# Reshaping a nanobody against a butterfly GSKIP domain protein

The starting design was a 124-residue nanobody modelled against a GSKIP domain-containing protein from butterflies (Papilionoidea).

Target: MSEQVLDQNTWPKEAEAAINDIKKHVKTACISTALKNTNQCVYLNLTTLEDLNYCIEMSAAGFRVVGRKYDDTNLATIENMNYETPYALLNSISQKYRESFGGELMNKLLDLAKKTDG

Starting nanobody: QVQLVESGGGLVQAGGSLKVSCAASGRTSVWSIMAWFRQAPGKEREFVSGISWPDYTKYADSVKGRFTISRDNTKNTVSLQMDSLKPEDTAVYYCAALLIYPTSRGRPIYILYWGQGTQVTVSS

The two are predicted to dock like this:
């Protein structure tokens, strides 16, 4: 079985997985209903913990900010930074994400340390 | 393959200061969380302070305002500056590191490593 090629029917499933991975570290993350996905990409609308809104393009190139409000692609011709993961994008744009994610990782360390405690 | 080596422990008078350091060797590209724990004789090991990328730090209530954790990513070193030391701070101090290995399926692998410990003794 060769590598699966994503299309307009499969991009939403990959987008939902990405949303699930980050949703506790943002206020809102959802697939855009106004910007229809294509064989090449899907769009996400995101509100950070700072109450800042973004529209994100998810494609084979990664995750890219394409707008600073929901369903907006005005930055698509200017913004050329693609992040390999949604975590990398959020690390770049949201200080409160970095704090929330860092706290979760610390809690993971603390939990594991308790399990190894004799 | 990963080793953590603590240094800088010793004997100090109450009210004094001491800096302990932990150097990590091995694969380093996934180091994001390092922490200090301590264990006094007859007591359970307890969390002291930890640091996670980029600037998240956490301190146990008993050391807030007296201890400062810092990290030098270029040397894979974490340090704990301990000021206003009290006899109650006497313990073996352990460095811990949580390594996070990403996988292609999105579920990371977490491995917790411990150092050998360094003795800190605070005399009254």
């Amino acid at each position: 079985m060769s590598e699966q090629v994503l299309d307009q029917n499969t991009w939403p499933k990959e987008a939902e997985a990405a949303i699930n991975d980050i949703k506790k570290h943002v206020k809102t993350a959802c697939i855009s209903t106004a910007l229809k996905n294509t064989n090449q990409c899907v769009y996400l609308n995101l509100t950070t913990l700072e109450d800042l809104n973004y529209c994100i393009e998810m494609s084979a190139a990664g995750f890219r900010v394409v707008g600073r409000k929901y369903d907006d692609t005005n930055l698509a011709t200017i913004e050329n930074m693609n992040y390999e993961t949604p975590y990398a994008l959020l690390n770049s744009i949201s200080q409160k994400y970095r704090e929330s994610f860092g706290g979760e990782l610390m809690n993971k360390l603390l939990d594991l340390a308790k399990k190894t405690d004799g | 393959q990963v080793q953590l080596v603590e240094s800088g422990g010793g004997l100090v008078q109450a009210g004094g200061s001491l800096k302990v350091s932990c150097a990590a060797s091995g694969r380093t590209s996934v180091w994001s969380i390092m922490a200090w724990f301590r264990q006094a004789p007859g007591k359970e090991r307890e969390f002291v302070s930890g640091i996670s990328w980029p600037d998240y730090t956490k301190y146990a209530d008993s050391v807030k305002g007296r201890f400062t954790i810092s990290r030098d990513n270029t040397k894979n070193t974490v340090s704990l500056q301990m000021d206003s030391l009290k006899p109650e701070d006497t313990a073996v101090y352990y460095c811990a590191a949580l390594l996070i290995y990403p996988t292609s399926r999105g579920r990371p692998i977490y491995i917790l490593y411990w150092g050998q410990g360094t003795q800190v003794t605070v005399s009254s």

Numbering runs sequentially along each chain, without an antibody scheme. The nanobody lay along a target helix, covering its L105, M106, L109, L110 and A113 with CDR and framework side chains, while CDR2 reached over to the target's N91 and R98.

Every structure and binding change here is a computational prediction, not a measurement. A script chose the nanobody mutations, and each round was built on and compared with the current lead, initially the starting design.

## Round 1: S32→R/G50→R/L112→F

S32 in CDR1 grazed the target's L105, G50 in CDR2 grazed its M106, and L112 in CDR3 rested on its L109, L112 and A113. The trio was predicted to be very harmful and was dropped. No reliable pose emerged, possibly because long, charged arginines suited this greasy surface poorly.

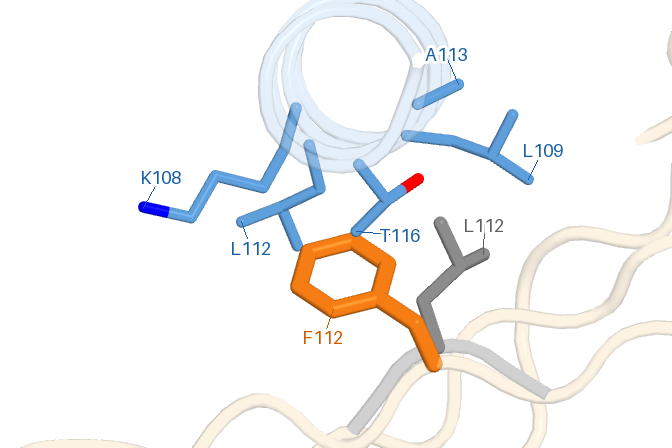
L112→F overlaid on the earlier pose near target L109, L112 and A113, with the old side chain gray, the new one orange and target residues blue. Here and below, any dashes link polar atoms that lie close in one sampled model; the text follows the consensus of the predictions, so the two can differ.

## Round 2: I33→K/P54→A/Y56→H

I33 in CDR1 covered the target's L105, M106 and L109. In CDR2, P54 met target R98, and Y56 lay over target G102, G103 and M106. These mutations were computed to be strongly unfavorable. The nanobody had no convincing placement; burying a lysine among hydrophobic residues and shrinking the tyrosine were both plausible costs.

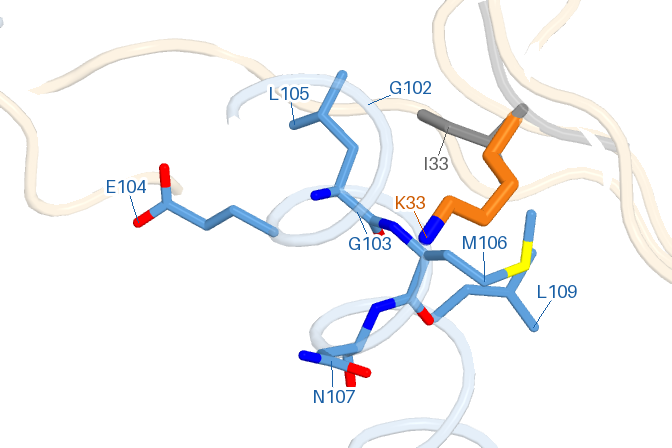
I33→K overlaid on the earlier pose near target L105, M106 and L109.

## Round 3: P54→Q/L98→W/I100→L

P54 sat against the target's R98, while in CDR3, L98 touched target K108 and L109, and I100 touched target L105. The combination was predicted to be harmful, so the lead stood. Tryptophan may have been too bulky, but without a trustworthy pose the cause stayed open.

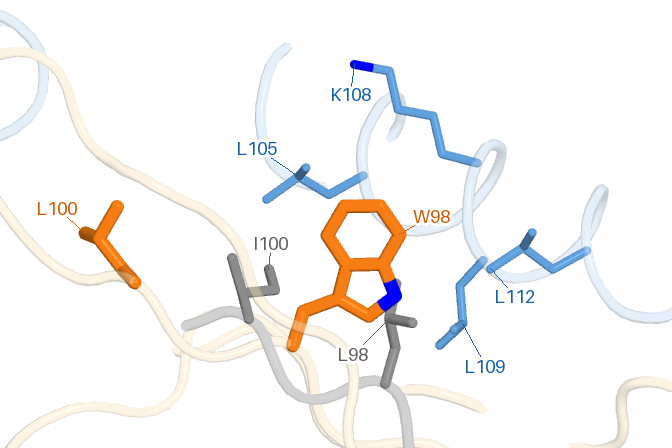
L98→W/I100→L with target L105, K108, L109 and L112.

## Round 4: I33→F/I51→Q/Y56→R

I33 and Y56 both leaned on the target's M106, which I51 in CDR2 only brushed. The prediction was strongly unfavorable. Again the pose was uncertain. Phenylalanine might have crowded the helix, and arginine would have replaced a flat ring with a flexible, charged chain.

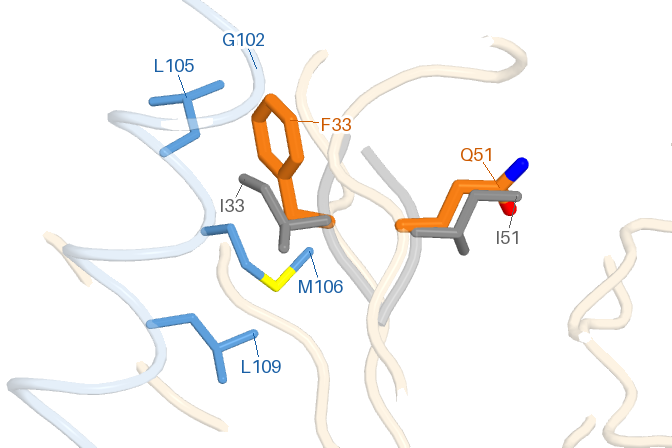
I33→F/I51→Q overlaid on the earlier pose near target G102, L105, M106 and L109.

## Round 5: G50→K/S52→T/L98→A

G50 and S52 in CDR2 skimmed the target's M106, with S52 also near its G102; L98 rested on target K108 and L109. This set was computed to be very harmful and gave no dependable pose. Both long, positive replacements for G50 had now accompanied large losses, hinting at limited room there.

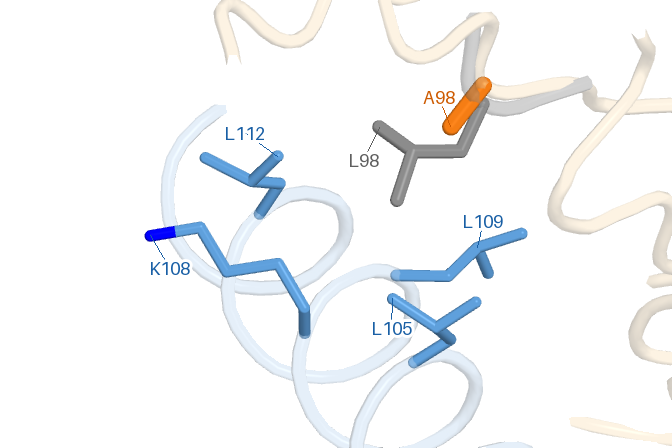
L98→A overlaid on the earlier pose near target L105, K108, L109 and L112.

## Round 6: Y110→R/L112→F

Y110 in CDR3 lay against the target's K108, and L112 against its L109, L112 and A113. The pair was predicted to be harmless but offered no gain, and was not kept. F112 preserved those contacts and added target T116, whereas R110 put a positive charge beside target K108. The effects may have cancelled. Either way, round 1's arginines now looked more suspect than its phenylalanine.

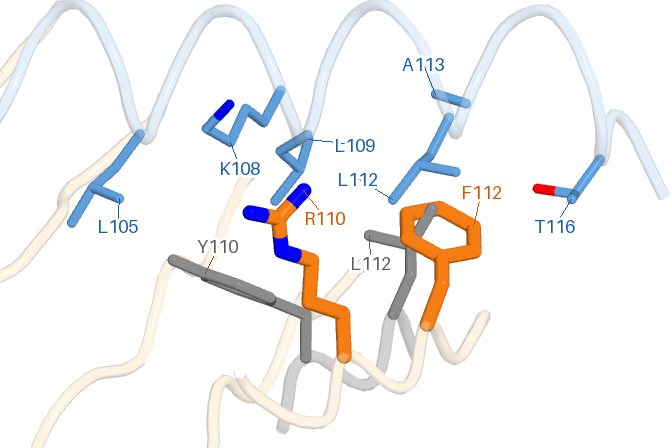
Y110→R/L112→F with target K108, L109, L112, A113 and T116.

## Round 7: I51→D/W53→E

I51 had only glancing contact with the target's M106, and W53 in CDR2 rested on its N91. The computed effect was neutral, leaving the lead unchanged. D51 remained peripheral, and E53 merely brushed target G102 and L105. The nanobody's P54 took over the contact with N91, which may explain why the tryptophan was dispensable.

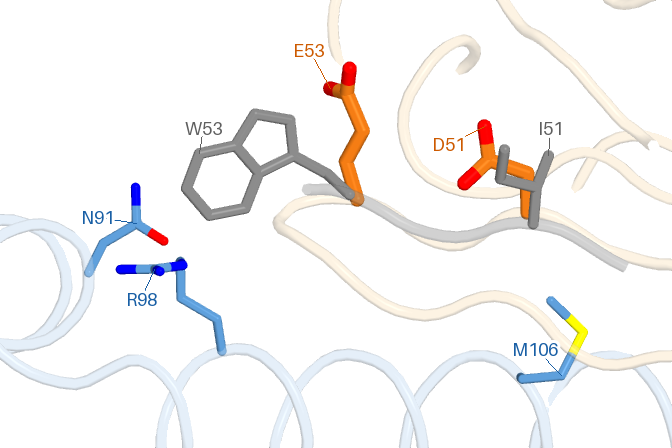
I51→D/W53→E with target N91, R98 and M106.

## Round 8: I33→A/I100→L

I33 pressed on the target's L105, M106 and L109, and I100 also touched that L105. Together the mutations were predicted to be helpful, and the variant became the current lead.

A33 only grazed the helix, and L100 had no stable partner. Elsewhere, though, the nanobody's framework R45 formed a salt bridge with target D117, and its S52 hydrogen-bonded to the backbone of target G102. A smaller residue at 33 may have let the nanobody settle better, consistent with the losses alongside lysine and phenylalanine, although neither mutation was tested alone.

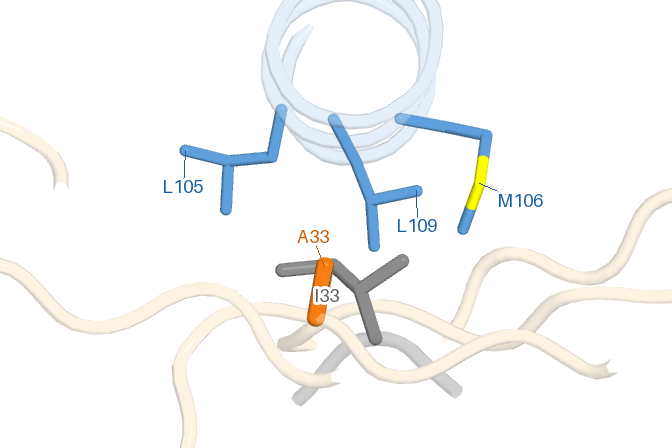
I33→A with target L105, M106 and L109.

## Round 9: W53→D/P54→G/L98→F

In the current lead, W53 brushed the target's F101, G102 and L105, P54 rested on its N91 and R98, and L98 met its K108 and L109. The change was computed to be unfavorable and was discarded. F98 spread onto target L105 and L112, but D53 and G54 made only faint contacts, and the nanobody's S52 lost its hydrogen bond. The larger ring may have disturbed the fit despite touching more surface.

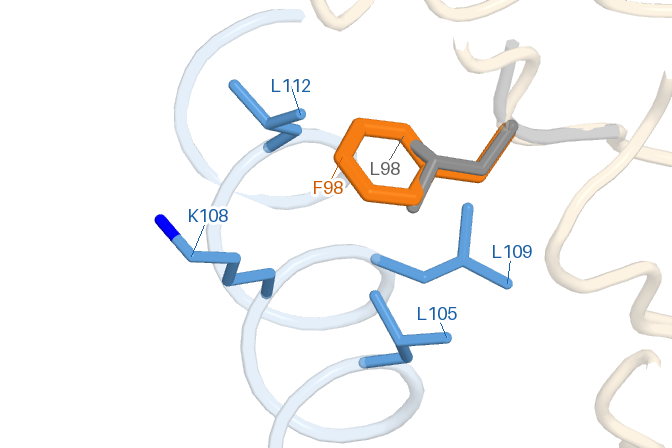
L98→F, with the old binder overlaid on the new pose, near target L105, K108, L109 and L112.

## Round 10: S32→M/W53→D/P54→G

S32 now touched the target's L105, W53 grazed its F101, G102 and L105, and P54 met its N91 and R98. This combination was predicted to be very helpful and took over as the lead.

M32 reached target Y87 and F101 as well as L105, and D53 hydrogen-bonded to target N91, while G54 made little contact. In CDR3, L100 gained target Y87 and P108 gained target D21. Flexible, nonpolar methionine probably suited the aromatic patch. Since round 9 shared both CDR2 mutations, the difference lay in adding M32, keeping L98, or both.

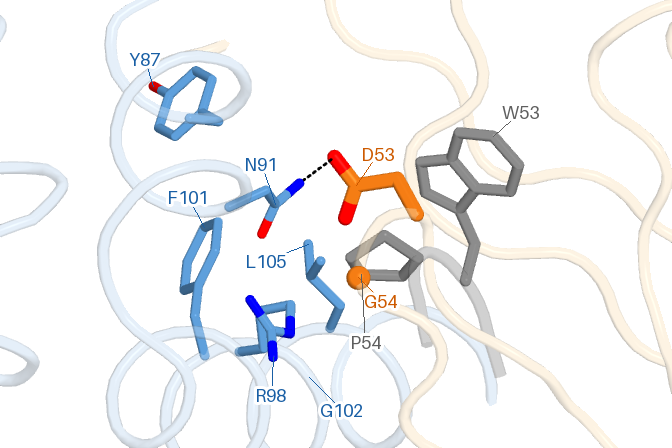
W53→D/P54→G with target Y87, N91, R98 and F101.

## Round 11: M32→Y/K58→I/R105→V

M32 nestled against the target's Y87, F101 and L105, K58 in CDR2 lay along its M106 and L110, and R105 in CDR3 had no lasting contact. The set was computed to be harmful and was left behind. Y32 lost target F101, I58 lost target L110, and CDR3 gave up the contacts that L100 and P108 had just gained. A rigid ring and a shorter branched chain perhaps could not follow the surface as well.

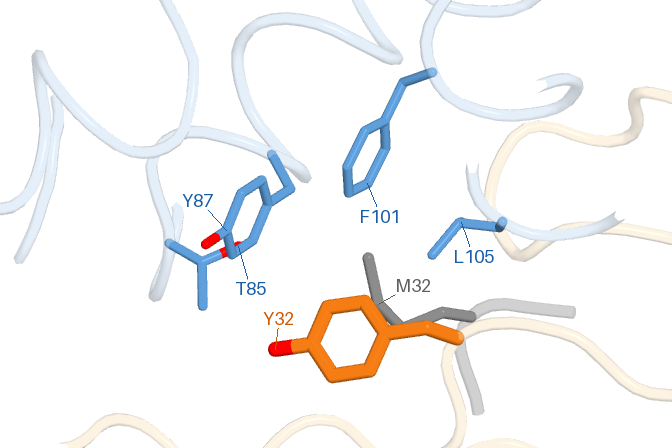
M32→Y with target T85, Y87, F101 and L105.

## Round 12: S29→Y/I51→V/P108→Q

S29 in CDR1 had no regular partner, I51 skimmed the target's M106, and P108 rested on its D21. The prediction was favorable, and all three mutations were carried forward. Q108 kept target D21, added A17 and hydrogen-bonded to the target's Y87, a bond proline's side chain cannot make. Y29 and V51 gained no contacts, making glutamine the likeliest contributor, though it was not isolated.

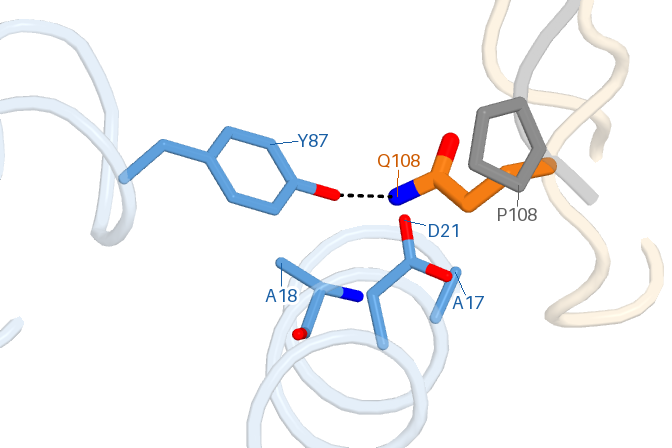
P108→Q with target A17, A18, D21 and Y87.

## Round 13: V51→I/S104→G/R105→G

V51 grazed the target's M106; in CDR3, S104 grazed its K13, and R105 had no steady partner. These mutations were predicted to be harmless, with no advantage over the current lead, which stayed. I51 still skimmed M106, G104 brushed target T10 and E14, and G105 brushed target K13. Side chains on this fringe apparently mattered little.

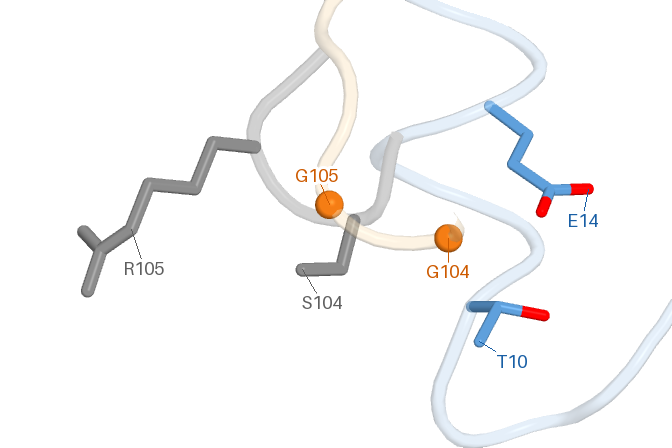
S104→G/R105→G with target T10 and E14.

## Round 14: L98→P/L100→P/Y110→N

L98 rested on the target's L105 and L109, and L100 on its Y87. Y110 hydrogen-bonded to target D21 while lying against target L105 and K108. The trio was computed to be highly unfavorable and was rejected.

The pose shifted. P98 kept only target L109, P100 lost its contact, and N110 just grazed target L112. The nanobody's M32 and Q108 also let go of target Y87. The prolines may have distorted CDR3, while asparagine lacked tyrosine's reach and broad face.

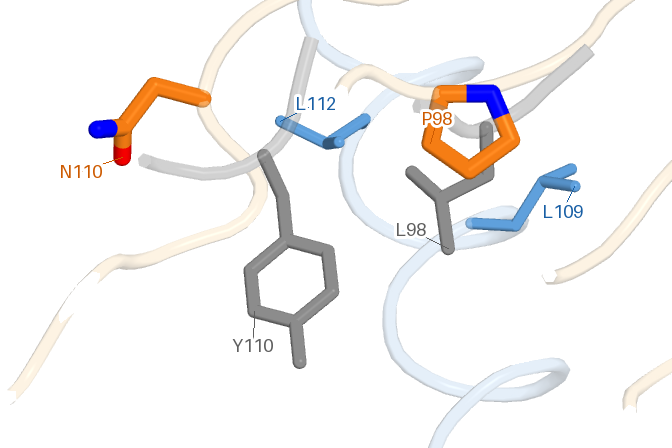
L98→P/Y110→N, with the old binder overlaid on the new pose, near target L109 and L112.

## Round 15: R27→K/L100→E

R27 in CDR1 made no consistent contact, while L100 leaned on the target's Y87. A very harmful effect was predicted, and the lead held. Neither new residue found a partner. The nanobody's M32 lost target Y87, its Q108 lost target D21, and its D53 lost the hydrogen bond to target N91. With R27→K a conservative swap, the likelier cause was a negative charge placed beside Y87 and the acidic D21.

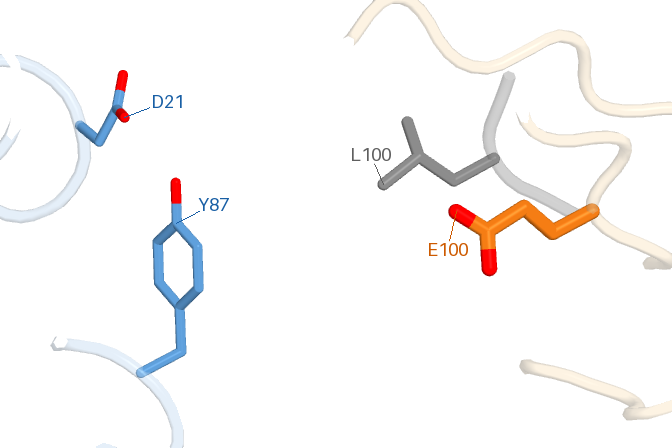
L100→E with target D21 and Y87.

## Round 16: G54→K/Y56→K/G106→Y

G54 skimmed the target's N91 and R98, Y56 covered its E99, G102, G103 and M106, and G106 in CDR3 brushed its K13 and A17. The mutations were computed to be strongly unfavorable and were not kept. No credible pose remained. Lysine near target R98, bulk in place of glycine and loss of the Y56 ring could each have contributed.

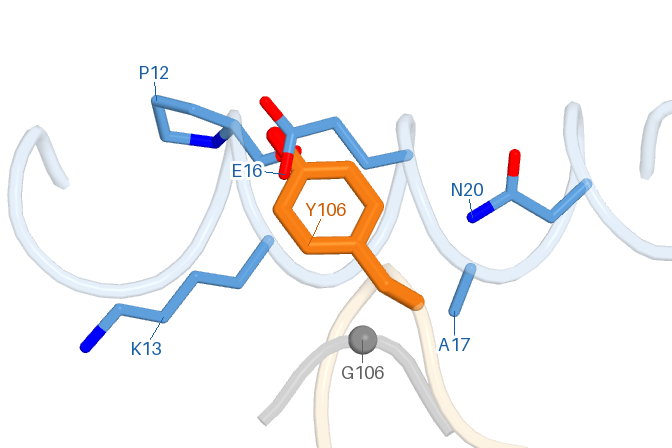
G106→Y overlaid on the earlier pose near target K13, E16, A17 and N20.

## What the predictions favor

The best design came from round 12 and carried S29→Y/S32→M/I33→A/I51→V/W53→D/P54→G/I100→L/P108→Q. It had a confidently modelled interface and was predicted to bind far better than the start.

Final nanobody: QVQLVESGGGLVQAGGSLKVSCAASGRTYVWMAMAWFRQAPGKEREFVSGVSDGDYTKYADSVKGRFTISRDNTKNTVSLQMDSLKPEDTAVYYCAALLLYPTSRGRQIYILYWGQGTQVTVSS

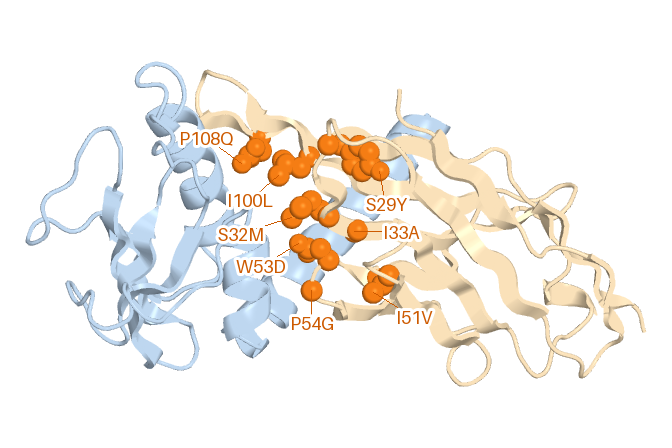
The final complex, with the target pale blue, the nanobody pale orange and side chains differing from the start as orange spheres.

The predictions favored nonpolar cover for the target helix from L105 to A113, supplied by the nanobody's A35, F37, F47, L98, L112 and W114 and the long stem of K58. They also favored a small residue at nanobody position 33 and tyrosine at 56, lying over the target's glycines.

Around the target's Y87, the preferred nanobody residues were a flexible hydrophobe at 32, leucine at 100 and glutamine at 108. Polar contacts bordered this core: the nanobody's D53 with target N91, Y110 with target D21, and R45 with target D117.

Changes to avoid in the nanobody were long positive residues at 50, bulk or charge at 33, replacing Y56 or L98, and proline or glutamate at 100. Each was tested only alongside other mutations, so these warnings remain inferences.